# Reading a minibinder interface on a cyanobacterial transposase

This site poses a mixed chemical problem. Leucine and phenylalanine side chains offer a nonpolar surface, but they sit among lysines, glutamates and loop backbone groups, which are costly to strip of water unless they get a polar partner in return. A binder has to accommodate both kinds of surface.

The target is a transposase family protein from Cyanophyceae, possibly a single domain of it: MLSIDRVLRQDRLLRALTGLKRKAFEALLPRFSAVYQQRLLNRPRQRAIGGGRKSRLHRPQDKLFYILFYFKCYPTFDVAGVLFNIDRSQACTWMHRLQPILEAAFGEHLVLTRAQTG

The starting design is a 92-residue minibinder: DEEEIIKKYEELVKKIIRALKEGDFEEAKKDADDLAKFLRKVKKKNPKLFRRLGIQFAVRLLNYAADDDDVDDDEADLIYYIMKKIFKVFPE

Predicted complex (target, then binder):
Amino acid sequence: MLSIDRVLRQDRLLRALTGLKRKAFEALLPRFSAVYQQRLLNRPRQRAIGGGRKSRLHRPQDKLFYILFYFKCYPTFDVAGVLFNIDRSQACTWMHRLQPILEAAFGEHLVLTRAQTG
Amino acid sequence: DEEEIIKKYEELVKKIIRALKEGDFEEAKKDADDLAKFLRKVKKKNPKLFRRLGIQFAVRLLNYAADDDDVDDDEADLIYYIMKKIFKVFPE
């Protein structure tokens, strides 16, 4: 099984498995999380992936890591399921749910990394 | 063929990054238009490859921005303009 926490602590592993340098990952994370929360509010009764259990990908950085890993490494959903300890259908659902959120975080008018200028 | 598509993609991305490094905003915008046009063609032929290359471009552009603390507001706006232009290709 893949240790998300270990990867997130090691710059080399983070870049190898997501493609992003640490500064870029950390800059993207709050924007990604904001888009995710905005879209979650549009579907407040959505059941958590994992059939009511605590989600393996419950933190924003877990979700961002998952979708970036998917596009960096191109795992099959069976492989992703093994790596993240979720079943194949959950791996597919997470990819389809998170893909448009990642794309929106890249392409929408949200002010990203203009940092606190004042 | 995929190899040929990836080669052309790399040329176009390198042109954009070079234009950004040189501060040539008009060239960067023109090169971004070329990439968007190319990716639209890739989307029709190979939608899976199209999406992977588009996401990879976003990763490379964000890495570029993260490496340089000298990115001023004008360059930041240009980077978002380029990102938005490319991601206009993604919706159906």

All structures and binding outcomes here are computed, with no experiment behind them.

The binder's helix 3 runs from the target's Phe71 and Glu103, past Phe106, to the loop at Gly19 to Lys21. Helix 4 lies alongside, also facing Glu103 and Phe106. Every substitution is in the binder, and each round is compared with the baseline, the best design up to that point.

## Round 1: Arg52Tyr and Ile55Asn

With Arg52Tyr and Ile55Asn, predicted binding is much weaker. In helix 3, Arg52 rests against the target's Tyr74 and Ile55 against its Phe71, Leu102 and Phe106. A small amide may suit that nonpolar patch poorly, but the variant cannot be placed reliably, and neither substitution is tested alone.

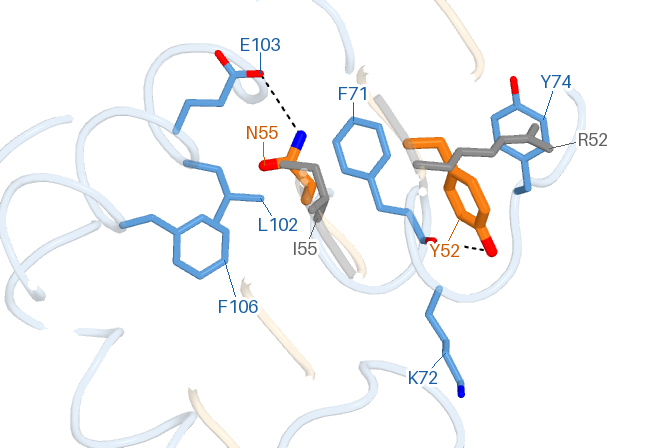
Ile55Asn and Arg52Tyr near the target's Phe71, Tyr74, Leu102 and Phe106, with old side chains gray, new ones orange and target residues blue. Dashes in these pictures mark polar contacts in a single prediction; the text counts only contacts that most of the models share.

## Round 2: Ala66Phe and Lys84Arg

Ala66Phe with Lys84Arg comes out ahead in the prediction. The ring at 66, in helix 3, keeps alanine's contacts with the target's Lys23 and Ala24 and extends to Ala27. In helix 4, Lys84 only grazes the target's Gly107, and arginine finds no lasting partner. Wider coverage at 66 is a plausible but unproven cause, and both substitutions enter the baseline.

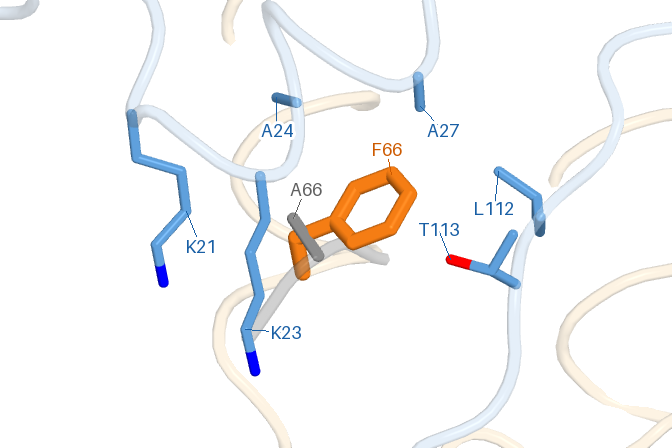
Ala66Phe beside the target's Lys23, Ala24 and Ala27.

## Round 3: Val59Gln and Phe66Glu

The variant carrying Val59Gln and Phe66Glu is predicted to bind far worse. Val59, in helix 3, normally covers the target's Gly19 and Leu20, while Phe66 covers Lys23, Ala24 and Ala27. Polar groups may be costly to bury here, though no trustworthy complex emerges to show it.

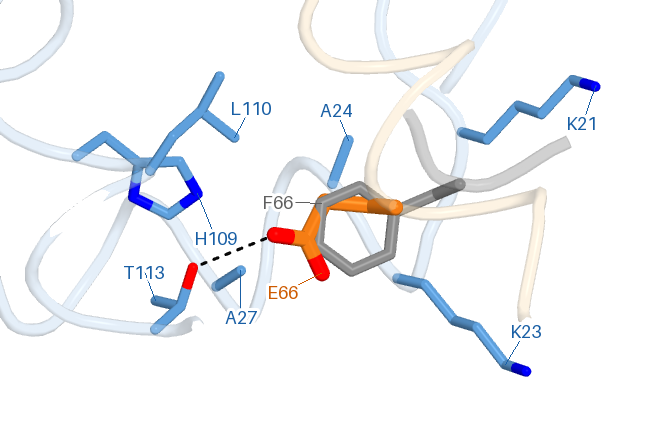
Phe66Glu near the target's Lys21, Lys23, Ala24 and Ala27.

## Round 4: Phe66Lys and Tyr80Phe

Phe66Lys plus Tyr80Phe is predicted to be harmless, with no gain either. Lysine reaches the same target residues as the ring, presumably through its long hydrocarbon stem. In helix 4, removing the Tyr80 hydroxyl ends a hydrogen bond to the target's His109, but the ring still touches it and adds Leu110. The baseline stays.

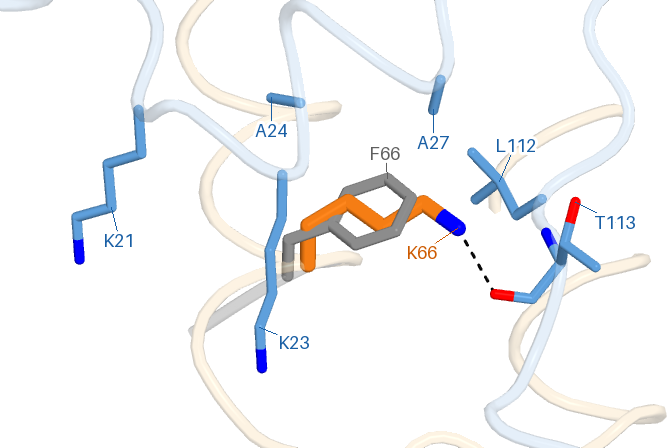
Phe66Lys with the target's Lys23, Ala24 and Ala27.

## Round 5: Arg51Ser and Ala58Pro

Arg51Ser and Ala58Pro together fall far behind in the prediction. Arg51 lies along the target's Phe71 and Gln99 and forms a salt bridge with Glu103, while Ala58 meets Phe106. Serine lacks arginine's reach and charge, and proline tends to disrupt a helix. Either could explain why the variant has no dependable placement.

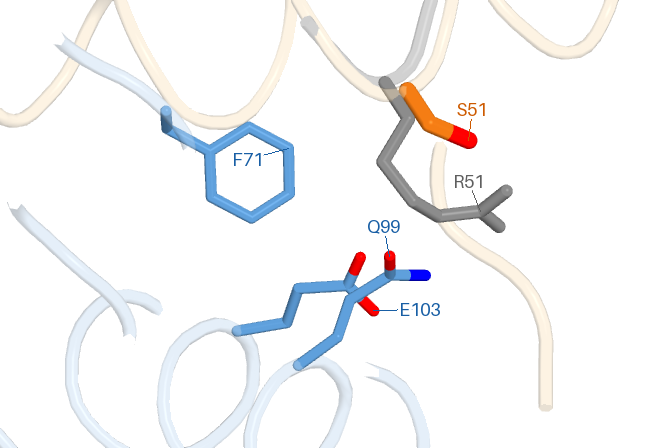
Arg51Ser laid onto the earlier design's pose, near the target's Phe71, Gln99 and Glu103.

## Round 6: Asp67Phe

Asp67Phe is predicted to be harmful. Asp67, in helix 3, forms a salt bridge with the target's Lys21, whereas the ring merely brushes that lysine. Farther away, the binder's Arg51 loses the target's Phe71. With only one substitution made, the likely lesson is that Lys21 prefers an opposite charge to nonpolar bulk.

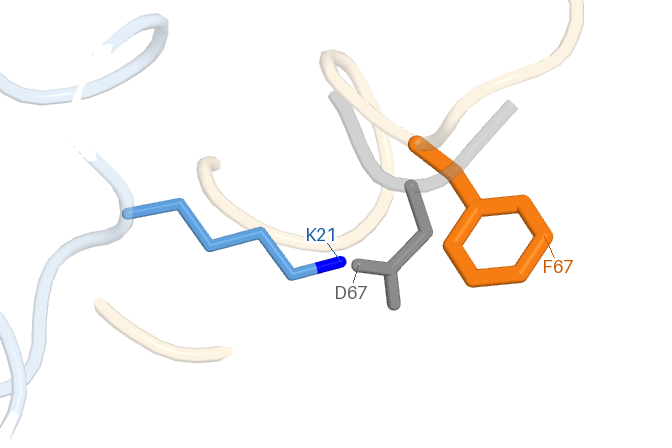
Asp67Phe next to the target's Lys21.

## Round 7: Met83Phe and Phe90Met

Predicted binding is far weaker with Met83Phe and Phe90Met, both in helix 4. In the baseline, Met83 touches the target's Phe106 and Leu110, and Phe90 leans on Glu103. The swap preserves nonpolar character, so shape may be the problem, but the modelled complex is too uncertain to say where.

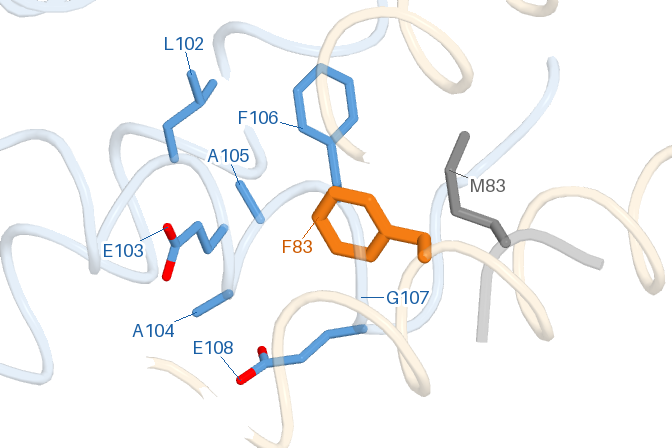
Met83Phe laid onto the earlier design's pose, near the target's Glu103, Phe106 and Gly107.

## Round 8: Ala58Leu and Asn63Ile

Ala58Leu with Asn63Ile is predicted to bind much worse. Asn63, in helix 3, hydrogen bonds to the target backbone at Gly19 and Lys21, which an isoleucine side chain cannot do. Leucine at 58 may also crowd the target's Phe106. Both are inferences from the baseline, since the variant finds no convincing position.

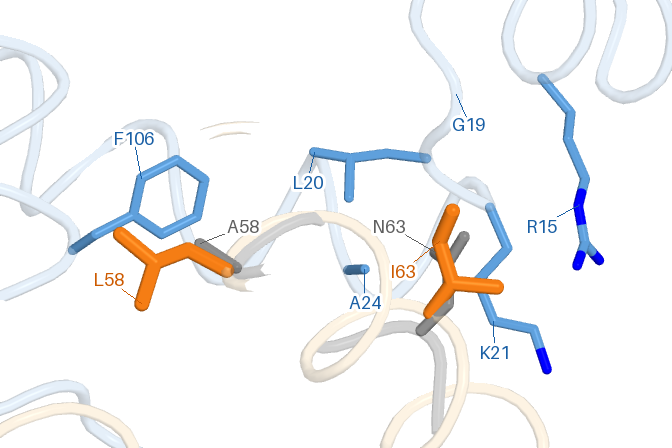
Asn63Ile and Ala58Leu laid onto the earlier design's pose, with the target's Gly19, Leu20, Lys21 and Phe106.

## Round 9: Phe66His and Phe87Asn

Phe66His and Phe87Asn leave the prediction about level. Histidine keeps the target's Lys23 and Ala24, loses Ala27 and hydrogen bonds to His109. In helix 4, Phe87 lies against the target's Glu103 and Phe106, while asparagine only skims Phe106 and Gly107. A gain may offset a loss, or both may matter little. Neither is kept.

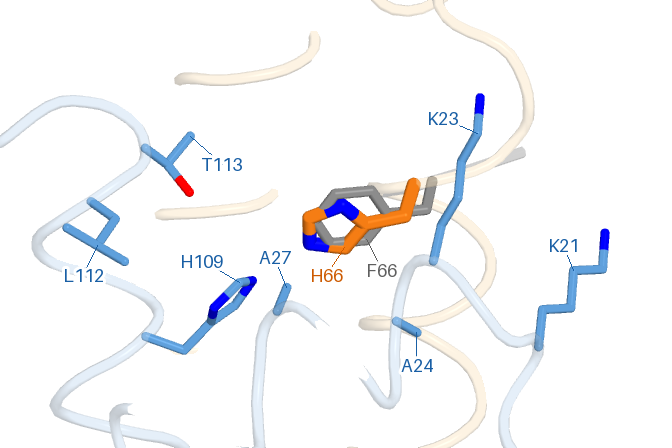
Phe66His among the target's Lys23, Ala24, Ala27 and His109.

## Round 10: Phe90Ile

With Phe90Ile, predicted binding is weaker. The shorter, branched side chain hardly reaches the target's Glu103, and the binder's Arg51 and Ile55 lose Phe71 and Phe106, respectively. The broad ring probably covers the glutamate's hydrocarbon stem and helps seat this end of the interface.

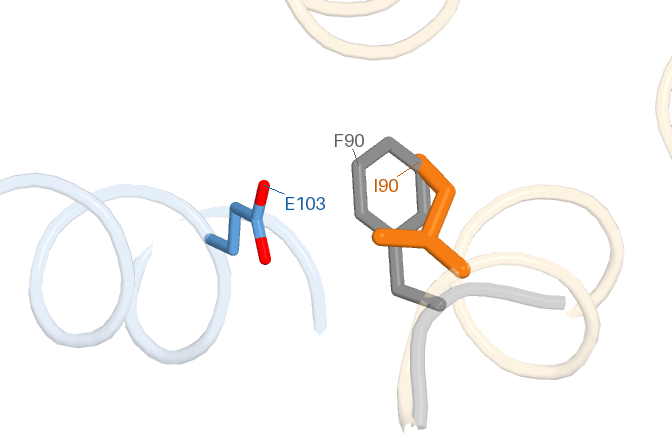
Phe90Ile beside the target's Glu103.

## Round 11: Asn63Trp and Asp67Tyr

Asn63Trp combined with Asp67Tyr comes out far behind in the prediction. Large aromatics replace the amide that bonds to the target's Gly19 and Lys21 backbone and the acid that pairs with Lys21. No reliable complex results, but lost polar pairing would fit rounds 6 and 8, and crowding may add to it.

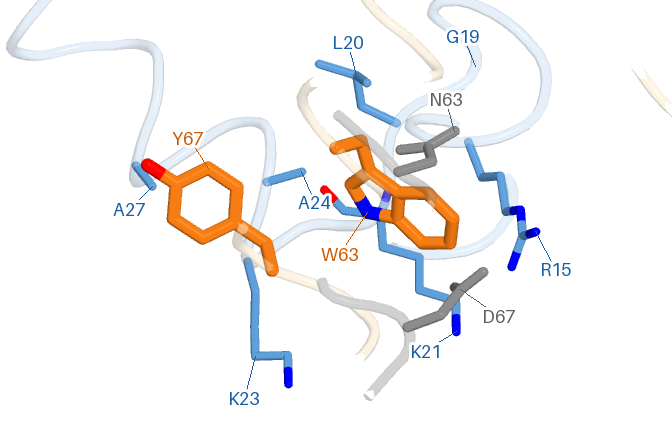
Asn63Trp and Asp67Tyr near the target's Gly19, Leu20 and Lys21.

## Round 12: Arg51Lys and Phe66Ser

For Arg51Lys with Phe66Ser, predicted binding is much weaker. Lysine keeps the target's Gln99 but loses Phe71 and the Glu103 salt bridge, while serine keeps Lys23 and Ala24 but falls short of Ala27. Positive charge alone may not replace arginine's flat guanidinium group, although serine could share the blame.

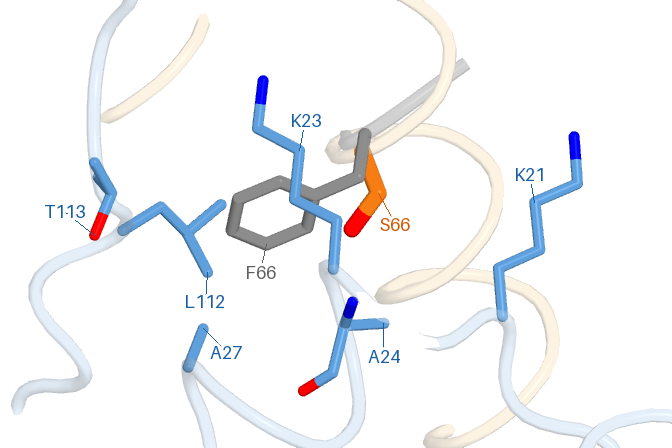
Phe66Ser with the target's Lys23, Ala24 and Ala27.

## Round 13: Glu75Val

Glu75Val is predicted to be helpful and joins the baseline. Neither glutamate nor valine at this helix 4 position stays in touch with the target, so the contacts do not explain the gain.

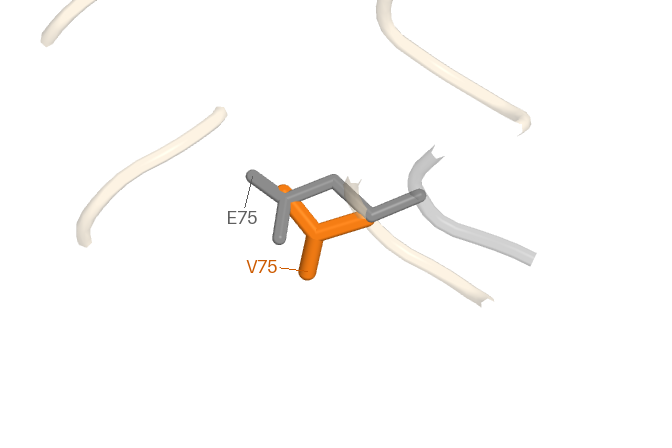
Glu75Val, with no target residue close enough to be drawn.

## Round 14: Ala76Lys and Pro91Arg

Adding Ala76Lys and Pro91Arg makes predicted binding stronger. Position 76 in helix 4 has no regular target partner before or after. Pro91 has none either, but arginine there forms a salt bridge with the target's Glu108. That charge pair is a reasonable, though unisolated, explanation, and both substitutions are carried forward.

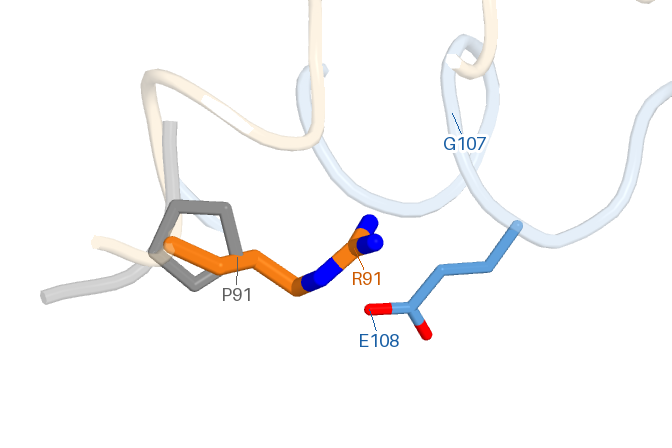
Pro91Arg near the target's Gly107 and Glu108.

## Round 15: Ile55His and Asp73Glu

The design with Ile55His and Asp73Glu is predicted to bind better, and it becomes the baseline. Histidine keeps the target's Phe71, gives up Leu102 and Phe106, and hydrogen bonds to Glu103, while the binder's Leu62 picks up Phe106. In helix 4, Asp73's salt bridge with the target's Arg114 disappears with glutamate. A compact ring that also donates a hydrogen bond may suit the boundary between Phe71 and Glu103, though the credit cannot be divided.

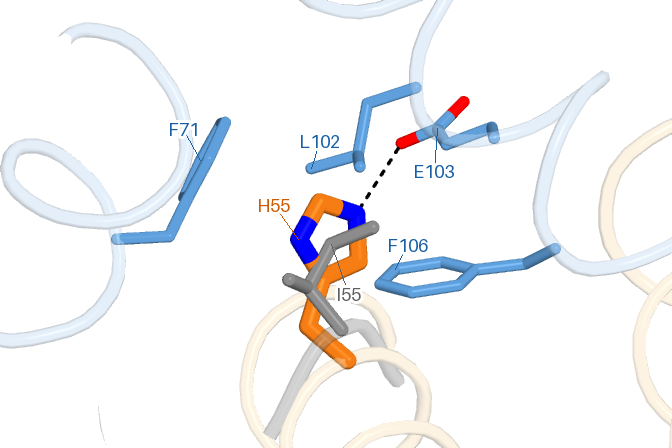
Ile55His among the target's Phe71, Leu102, Glu103 and Phe106.

## Round 16: Leu62Ala and Met83Asn

Leu62Ala with Met83Asn comes out behind in the prediction. Leu62, in helix 3, spans the target's Leu28 and Phe106, but alanine reaches only Phe106. Asn83 retains methionine's contact with Phe106 and adds a hydrogen bond to its backbone. The binder's Arg51 also loses Gln99 and Glu103, so the cause remains open.

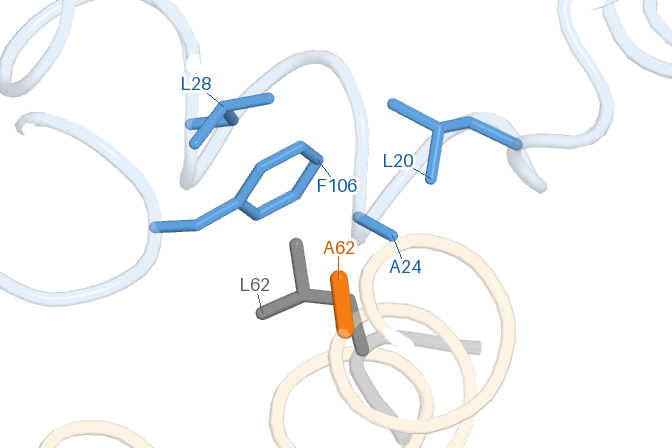
Leu62Ala near the target's Leu20, Ala24, Leu28 and Phe106.

## Round 17: His55Arg and Tyr80Ala

His55Arg and Tyr80Ala are predicted to be very harmful together. Arg55 touches the target's Phe71 and Tyr74, without histidine's bond to Glu103. Tyr80 rests on the target's Arg31 in this baseline, whereas alanine meets Gly107 and Leu110. The whole binder shifts and Arg51 loses its partners, perhaps because neighbouring arginines compete or because the tyrosine's support is gone.

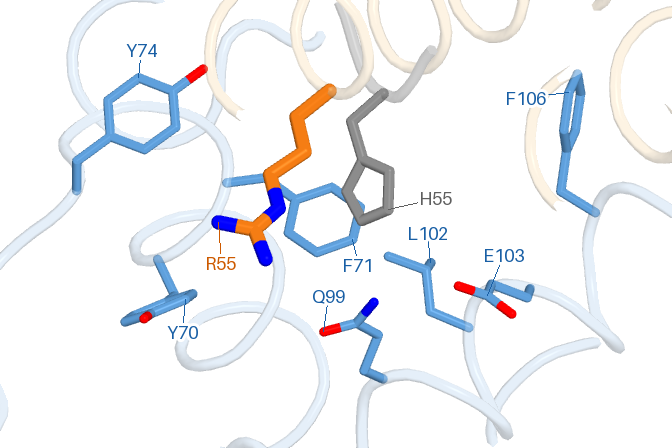
His55Arg with the target's Phe71, Tyr74 and Glu103.

## Round 18: Glu22Lys and Met83Asn

Glu22Lys plus Met83Asn makes little difference to predicted binding, so neither is adopted. Position 22 in the binder's helix 1 has no lasting target contact either way. Asn83 again touches the target's Phe106 and bonds to its backbone, perhaps compensating for methionine's lost bulk. Arg51 loses its Glu103 salt bridge here too, so that pairing is apparently not indispensable.

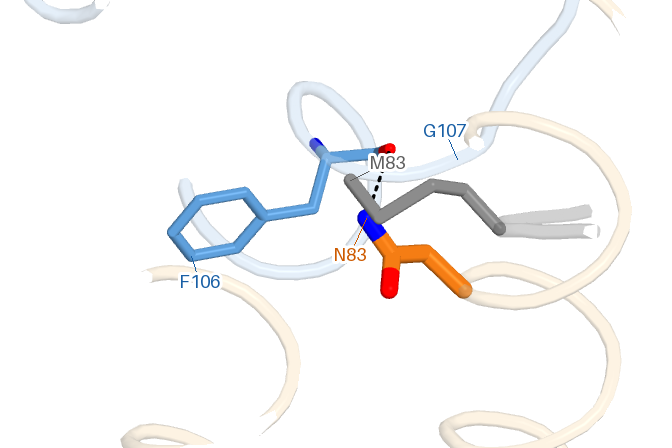
Met83Asn beside the target's Phe106 and Gly107.

## Round 19: Leu62Ala

On its own, Leu62Ala is predicted to bind worse. Alanine again keeps the target's Phe106 but loses Leu28, and the binder's Arg51 lets go of Phe71, Gln99 and Glu103. Leucine probably fills a nonpolar space that steadies helix 3, and its removal could account for round 16.

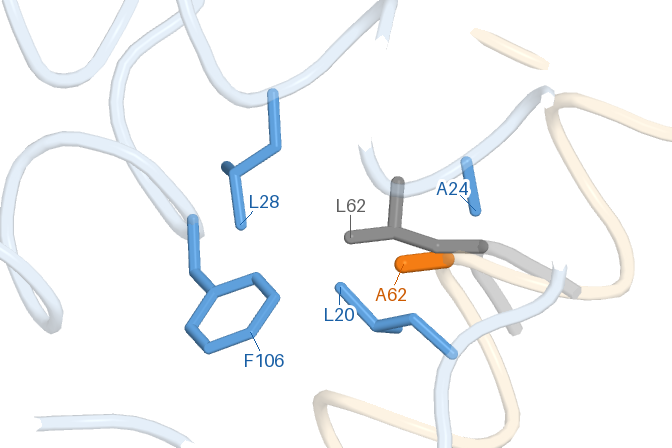
Leu62Ala with the target's Leu28 and Phe106.

## The resulting design

The best design is the round 15 baseline: DEEEIIKKYEELVKKIIRALKEGDFEEAKKDADDLAKFLRKVKKKNPKLFRRLGHQFAVRLLNYAFDDDDVDEDVKDLIYYIMRKIFKVFRE

It carries Ile55His, Ala66Phe, Asp73Glu, Glu75Val, Ala76Lys, Lys84Arg and Pro91Arg. It is predicted to bind far better than the start, with a confidently modelled interface. Arg84 now touches the target's His109, while the Arg91 salt bridge from round 14 is not among the final contacts.

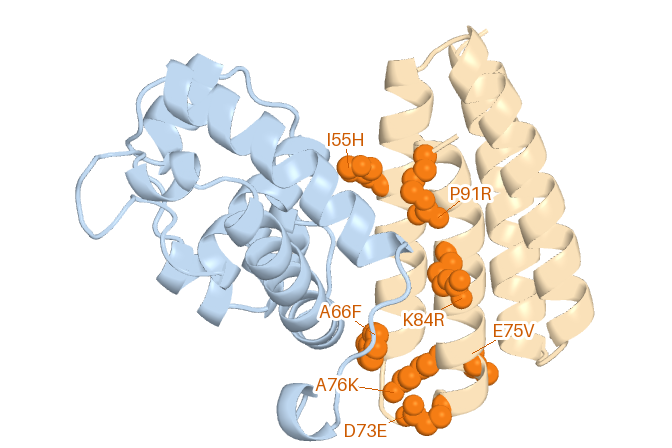
The final complex, with the target pale blue, the binder pale orange and side chains that differ from the start as orange spheres.

## What this target wants

The predictions favor a nonpolar centre with matched polar groups at its edges. Single substitutions give the clearest evidence: the binder does better with a leucine at 62 reaching the target's Leu28 and Phe106, an acid at 67 facing Lys21, and a broad ring at 90 over Glu103.

Paired substitutions suggest, less firmly, keeping Arg51 and His55 against the target's Phe71 and Glu103, small Ala58 against Phe106, nonpolar Val59 over Gly19 and Leu20, and Asn63 for the loop backbone. Position 66 appears to favor a sizeable side chain over the target's Lys23 and Ala24, with phenylalanine, lysine and histidine all accommodated. Binder positions 80, 83 and 87 tolerate some changes, at least in the combinations tried.

The predictions argue against trimming Leu62 or Phe90 and against replacing the polar residues at 63 and 67 with nonpolar bulk. Proline within helix 3, serine or glutamate at 66, and asparagine or arginine at 55 also deserve caution, although each appears only alongside another substitution.